Client: My target is a Pseudomonas aeruginosa protein containing a DnaB-like helicase N-terminal domain. The site is mostly helical, with some loop residues alongside, and I have a 65-residue minibinder for it.

Target sequence: MSRELYSEEAEFGVLGAILQSALQQNQELVDEALSSVTAADFYFEDNAALFQAIKDCYEEGIPVDPVTVGVVRDLSLIHI

Starting binder: MSSKELSRLALKIYLRNNAGVDVSKIESDEELVEVAERELPDMPEAMDVASEFEEELEAEEEAAQ

The predicted pose of the binder on its target:
Amino acid sequence: MSRELYSEEAEFGVLGAILQSALQQNQELVDEALSSVTAADFYFEDNAALFQAIKDCYEEGIPVDPVTVGVVRDLSLIHI
Amino acid sequence: MSSKELSRLALKIYLRNNAGVDVSKIESDEELVEVAERELPDMPEAMDVASEFEEELEAEEEAAQ
């Protein structure tokens, strides 16, 4: 009931799925997911930052992988 | 987007990525759970989401009564 407004599992699931799509270079699926989900859809701040990092890497043409995206997220949380 | 909508999206993406499933043929949320459990039983990430989605569907059904 109170937890129905947000779910850590759902947020992790979406982020993992998008990362996997990007790693497989499924551009159509990544585009589709990125047009459906926004950073505001994430209750947990770390997840919102990770989503933004994935989006930034994808839009810049930087290879999206868990290590690179994690570094971009961490830099965003500390700087910028 | 609600947690239910996020879970649904995640499952559909996992199925497309890991099983090559044509998710457009899945006609209900209950069927989506069944397909994910059948096609991705060894993938903990997907099974965690399937469990969460199933829980969210049960909550929705209870609220509708």
């Amino acid at each position: 009931m109170s937890r129905e407004l947000y779910s850590e599992e759902a947020e992790f699931g979406v982020l993992g799925a998008i990362l996997q799509s990007a790693l497989q270079q499924n551009q159509e699926l990544v585009d589709e997911a990125l047009s459906s989900v926004t950073a505001a859809d994430f209750y947990f701040e770390d997840n919102a930052a990770l989503f933004q990092a994935i989006k930034d890497c994808y839009e810049e043409g930087i290879p999206v992988d868990p290590v690179t995206v994690g570094v971009v997220r961490d830099l965003s949380l500390i700087h910028i | 987007m609600s947690s239910k909508e996020l879970s649904r999206l995640a499952l559909k993406i996992y199925l497309r990525n890991n099983a090559g499933v044509d998710v457009s043929k899945i006609e209900s949320d209950e069927e989506l759970v069944e397909v994910a459990e059948r096609e991705l039983p060894d993938m903990p990430e997907a099974m965690d989401v399937a469990s969460e989605f199933e829980e969210e569907l049960e909550a929705e059904e209870e609220a509708a009564q």

Consultant: The structures and binding effects we discuss all come from computation, not from experiments. The binder's first helix lies along target Gly13, Val14, Ala17 and Leu29, with binder Asn17 and Asn18 meeting a polar patch around target Gln20. Its third helix passes target Ser7 and Glu9. Each variant is compared with the incumbent, the best design so far.

Client: What happens with N17D, V49I and E56Y together?

Consultant: Predicted binding is greatly reduced. Binder Asn17 normally hydrogen-bonds to target Gln20 and Ser21, while Val49 and Glu56, in the third helix, only graze the target. Aspartate adds charge and lacks the amide's hydrogen-bond donor, which may matter, but the variant has no reliable placement and the substitutions cannot be judged separately.

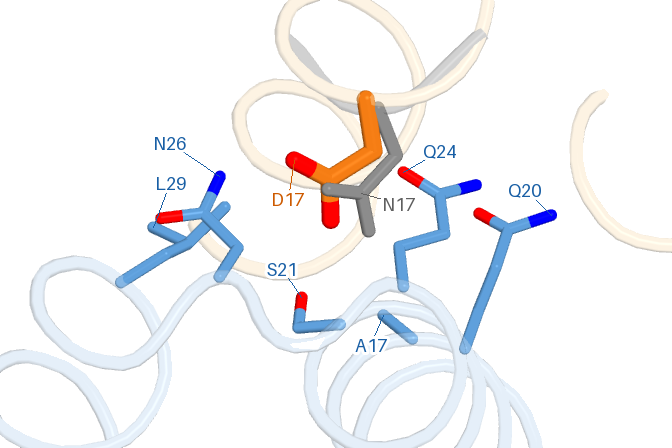
N17D laid onto the earlier pose near target Gln20, Ser21 and Gln24, with the old side chain gray, the new one orange and target residues blue. The close-ups each come from a single predicted structure, whose polar contacts are dashed; the text follows the consensus of the predictions, so the two can differ.

Client: What about I13L, in the first helix?

Consultant: Computed binding goes up, and this becomes the incumbent. Isoleucine rests against target Ala17 and Leu29; leucine meets Ala17 and Ala33. Binder Asn17 gains hydrogen bonds with target Ala17 and Gln24, while binder Tyr14 loses its bond to the Ala17 backbone. Leucine branches farther from the backbone, which may let the helix settle better on this nonpolar patch.

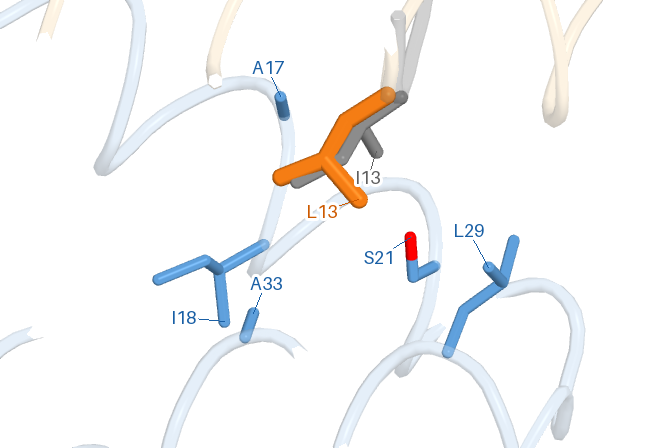
I13L beside target Ala17, Leu29 and Ala33.

Client: And E52W, in the third helix?

Consultant: Predicted binding is improved, so Trp52 joins Leu13 in the incumbent. The glutamate lies against target Ser7 and Glu9, close to the latter's negative charge. Tryptophan covers both and hydrogen-bonds to Ser7, plausibly replacing repulsion with a broad contact. Elsewhere, binder Ser3 gains bonds to the backbone of target Leu5 and Ser7, and binder Leu9 takes over from Leu6 against target Val14.

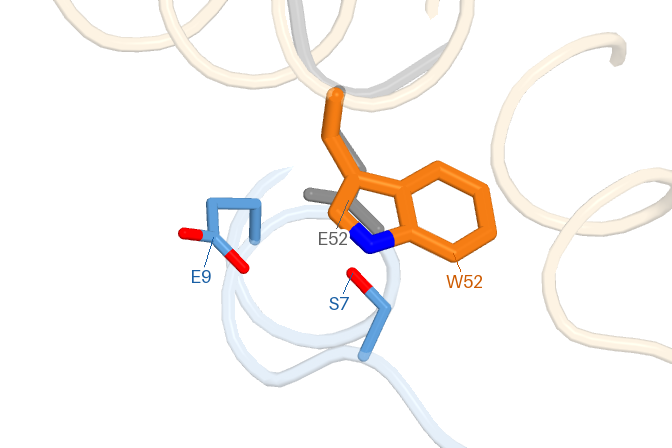
E52W next to target Ser7 and Glu9.

Client: How does A59L fare, farther along that helix?

Consultant: Predicted binding is unchanged, and the incumbent stays. Alanine sits against target Arg3, whereas leucine only brushes it. The extra nonpolar bulk apparently finds nothing useful beside this charged loop residue.

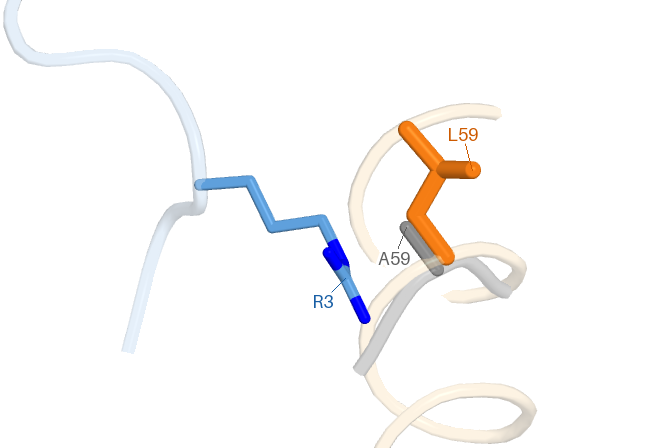
A59L near target Arg3.

Client: What does E55A do?

Consultant: It is predicted to be harmless, with no gain to carry forward. Neither side chain makes lasting contact with the target from this spot on the third helix, which probably explains the indifference.

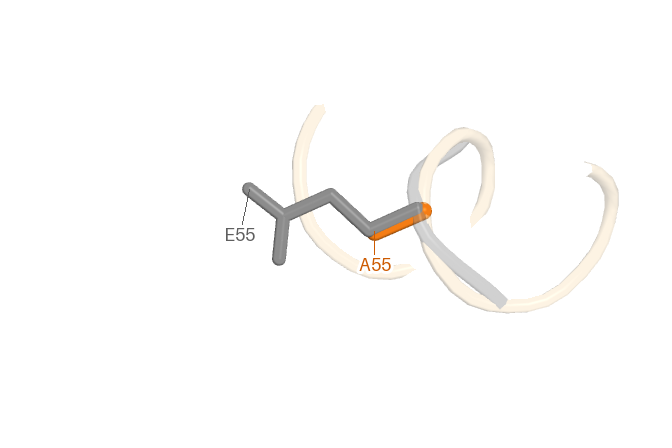
E55A, with no target residue close enough to draw.

Client: And L6I, early in the first helix?

Consultant: Computed binding goes down sharply. In the incumbent, Leu6 leans against target Val37; with isoleucine, the binder cannot be placed with confidence. The two residues are equally large and both nonpolar, so shape is the likely issue. Branching next to the backbone may crowd this spot or strain the helix.

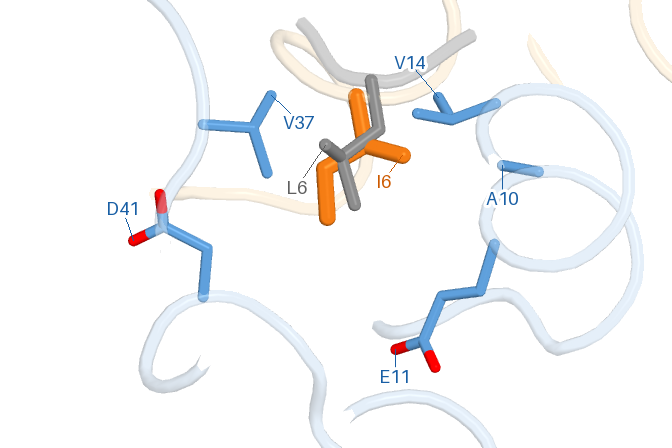
L6I among target Ala10, Val14, Val37 and Asp41.

Client: What about reversing a charge with R38E?

Consultant: Computed binding holds level, so Arg38 stays. The position is in the second helix, and neither arginine nor glutamate engages the target steadily.

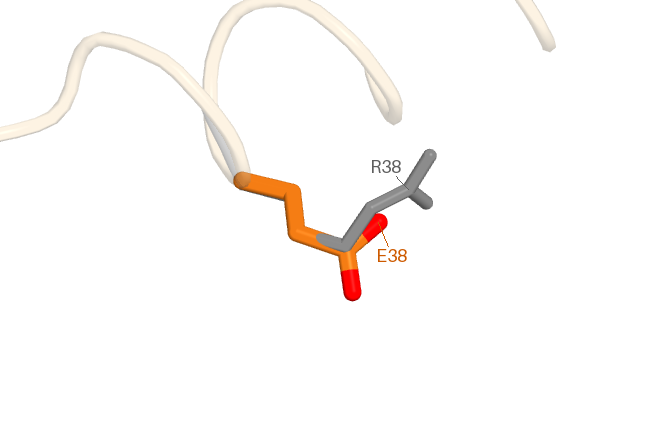
R38E, with no target residue near enough to show.

Client: Suppose S3F, L13A and E60N come together?

Consultant: That variant is far inferior by the score. Binder Ser3 gives up its bonds to the backbone of target Leu5 and Ser7, and the phenylalanine lies against target Ala10, Glu11, Val14 and Phe42 instead. Binder Ala13 keeps target Leu29 but loses Ala17, and Asn60 drops a faint contact with target Arg3. The binder shifts, and its Met1 leaves target Asp41. Losing the polar anchors near the binder's N-terminus could be responsible, but no substitution is isolated here.

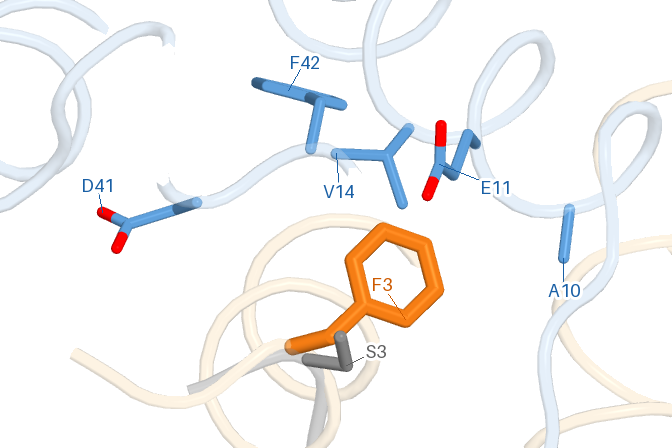
S3F near target Ala10, Glu11, Val14 and Phe42, with the old binder laid onto the new pose.

Client: How about L6A, L13V and N17H?

Consultant: Predicted binding is severely reduced, and no dependable pose emerges. All three alter the first helix's binding face, where Leu6 meets target Val37, Leu13 meets target Ala17 and Leu29, and Asn17 bonds with target Ala17, Gln20, Ser21 and Gln24. Smaller side chains may leave gaps, and histidine may not fit the amide's bonding geometry. Their shares of the loss are unknown.

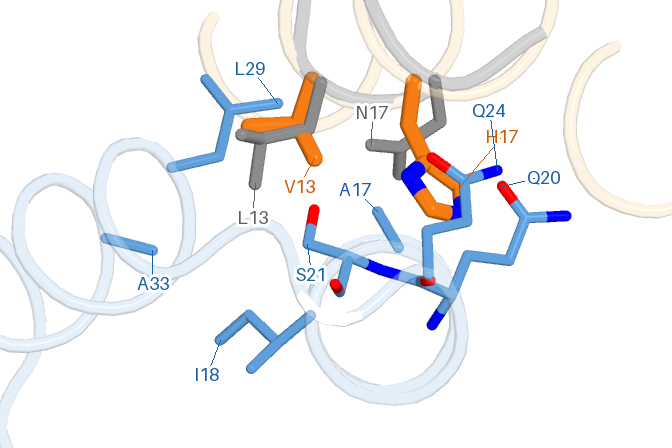
N17H and L13V laid onto the earlier pose, near target Ala17, Gln20, Ser21, Gln24 and Leu29.

Client: What comes of E56A?

Consultant: Predicted binding is essentially unchanged, and the substitution is not kept. Glu56 only skims target Arg3, and alanine has no persistent contact. Despite the opposite charges, that pairing seems to contribute little.

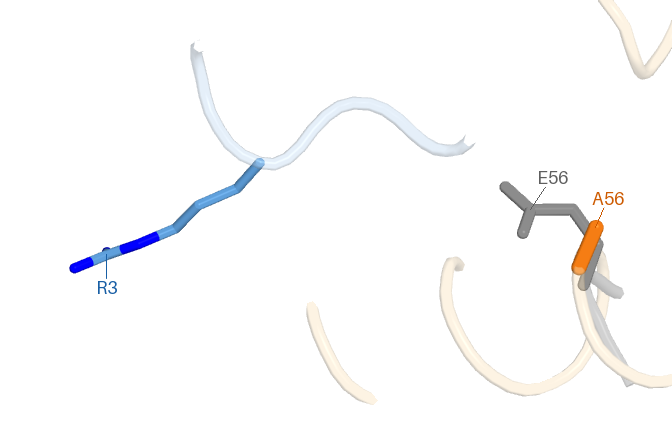
E56A near target Arg3.

Client: And L13T?

Consultant: It is predicted to be harmless, though Leu13 remains in the incumbent. Threonine keeps the contact with target Ala17 but loses Leu29, while binder Leu6 replaces Leu9 against target Val14. A smaller, partly polar residue is therefore tolerated. Threonine also branches next to the backbone, so branching alone is unlikely to explain leucine's earlier advantage over isoleucine.

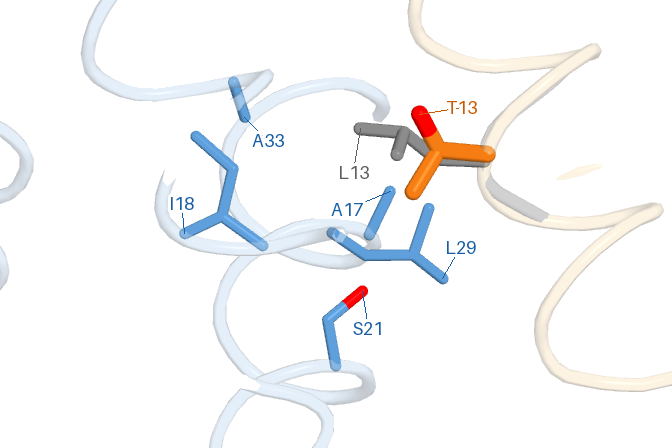
L13T beside target Ala17, Leu29 and Ala33.

Client: What happens with R16S, in the same helix?

Consultant: Computed binding stays about the same, and so does the incumbent. Arginine lies along target Leu29 and forms a salt bridge with Glu32; serine loses the bridge and hardly reaches Leu29. Binder Tyr14 also loses a bond to the target Ala17 backbone. New contacts from binder Leu9 to target Ala33 and binder Leu13 to target Ile18 may compensate, or the bridge may simply be worth little.

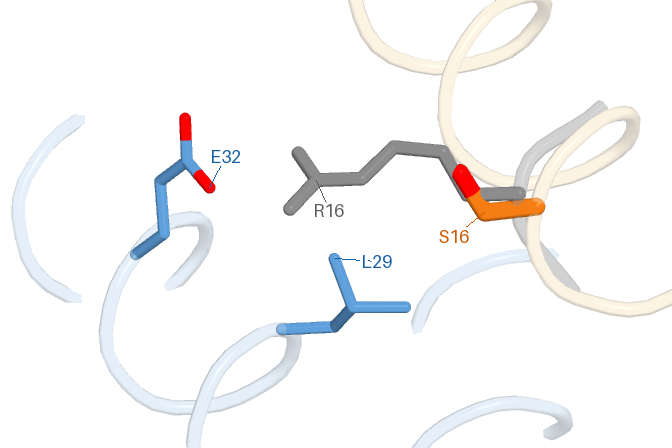
R16S near target Leu29 and Glu32.

Client: And E60H, late in the third helix?

Consultant: This one is predicted to be harmful. Glutamate has a marginal contact with target Arg3, and histidine has nothing steady. Lost charge attraction is possible, but removing the similar contact at Glu56 makes no difference, so the contacts do not really explain it.

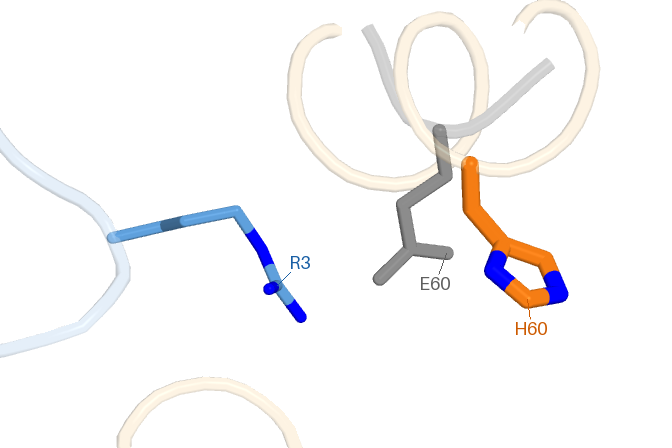
E60H near target Arg3.

Client: What about a different aromatic, W52F?

Consultant: Computed binding goes down, so tryptophan stays. Phenylalanine still touches target Ser7 but loses the hydrogen bond to it and the contact with Glu9. Binder Ser3 also loses its bond to the target Ser7 backbone, and Leu6 replaces Leu9 against target Val14. This suggests that tryptophan's larger ring and NH donor offer something beyond removing a negative charge.

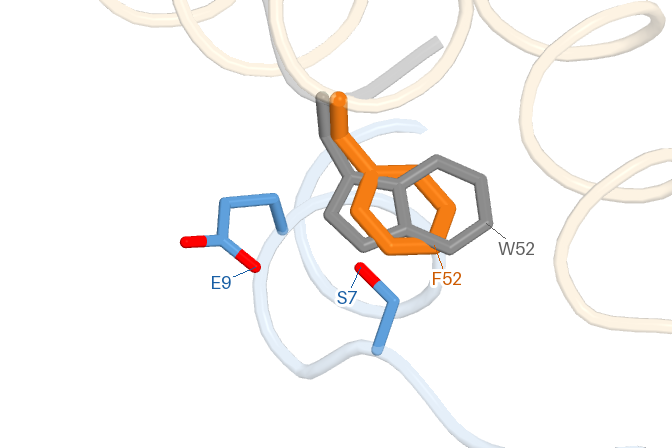
W52F next to target Ser7 and Glu9.

Client: How do S7A, R16E and E55A fare together?

Consultant: The variant is superior by the score, and all three enter the incumbent. Binder position 7 just grazes target Ala10 as either serine or alanine, and position 55 stays clear of the target. Glu16 keeps the contact with target Leu29 but gives up the salt bridge to Glu32, and binder Tyr14 loses its bond to the target Ala17 backbone. These contacts do not account for the gain. Alanine's preference for helices might contribute, but E55A alone is neutral, and no single substitution can take the credit.

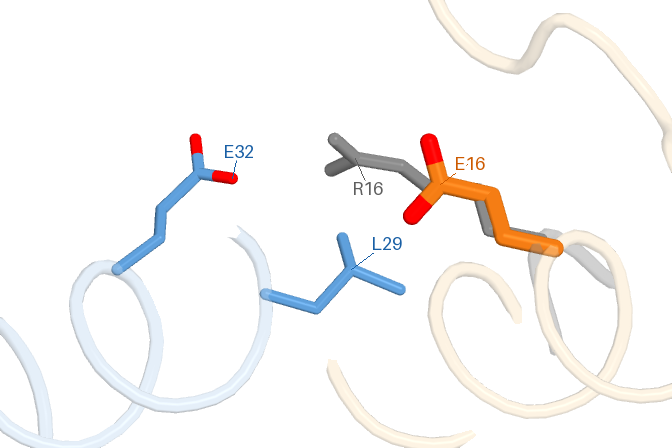
R16E near target Leu29 and Glu32.

Client: What does A10M do, in the middle of the first helix?

Consultant: It is predicted to be very harmful. Methionine touches target Gly13 and Val14, as alanine does, but the binder moves. Its Met1 loses the hydrogen bond to target Asp41, and its Ser3 loses those to target Leu5 and Ser7. New links from binder Lys12 to target Glu32 and binder Glu16 to target Asn26 do not make up for it. The helices probably approach too closely here for a long side chain.

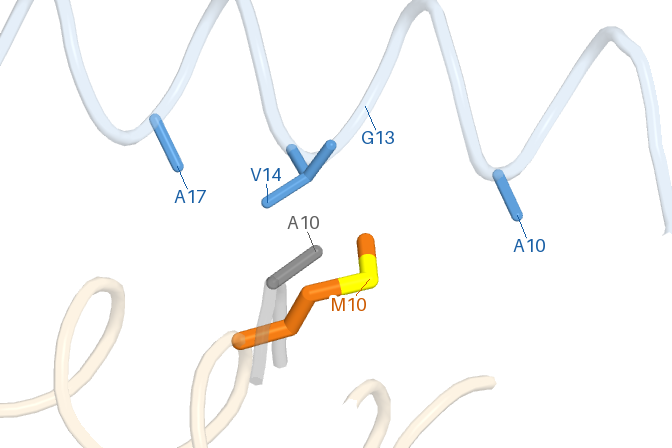
A10M facing target Ala10, Gly13, Val14 and Ala17.

Client: And Y14M with D48E and E56Q?

Consultant: Predicted binding is about unchanged, so none is adopted. Tyr14 bonds to the backbone of target Gly13 and covers Gly13, Gly16, Ala17 and Gln20; methionine retains only the Gly13 contact. Binder position 48 skims target Glu9 either way, while Gln56 trades a faint Arg3 contact for a bond to the target Glu4 backbone. Binder Trp52 switches its hydrogen bond from target Ser7 to Glu4. Binder Ser3 loses its bond to target Leu5, and binder Asn17 its bond to target Gln20. Gains may offset losses, so this does not show that tyrosine is dispensable on its own.

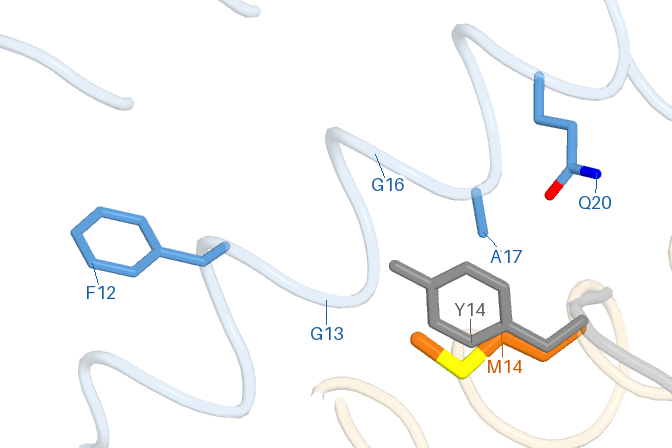
Y14M over target Gly13, Gly16, Ala17 and Gln20.

Client: Which design is best overall?

Consultant: The one carrying S7A, I13L, R16E, E52W and E55A. Its predicted binding is greatly improved over the start, and its interface is modelled with confidence.

Final binder: MSSKELARLALKLYLENNAGVDVSKIESDEELVEVAERELPDMPEAMDVASWFEAELEAEEEAAQ

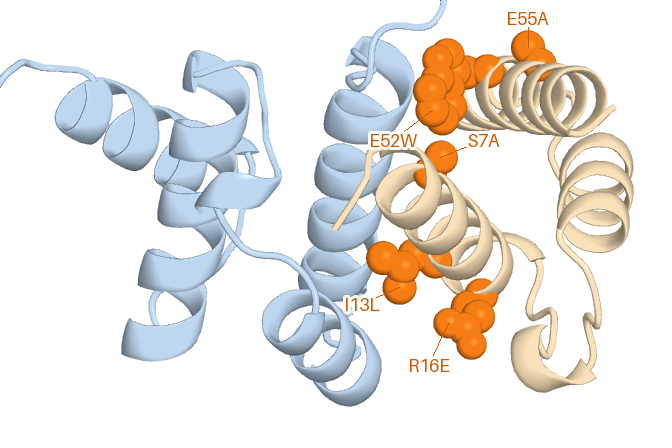
The final complex, with the target pale blue, the binder pale orange and side chains that differ from the start as orange spheres.

Client: So what does this target want from a binder?

Consultant: The predictions favor a closely fitting first helix, with leucine at binder position 6 against target Val14 and Val37, Leu9 beside it, and a small alanine at position 10 over target Gly13 and Val14. At position 13, facing target Ala17 and Leu29, they prefer leucine to isoleucine and tolerate threonine.

Polar contacts hold both ends of that helix in the models. Binder Met1 and Ser3 engage target Asp41 and the loop around Leu5, while binder Tyr14, Asn17 and Asn18 gather around target Gln20. Ser3, Tyr14 and Asn17 change only in combinations, so their individual importance is less certain. On the third helix, the predictions favor tryptophan at position 52, against target Ser7 and Glu9, over glutamate or phenylalanine.

Binder positions 16, 38, 55, 56 and 59 tolerate change, and the salt bridge to target Glu32 appears unnecessary. The predictions argue against isoleucine at position 6, bulk at position 10, histidine at position 60, and altering several contact residues of the first helix at once.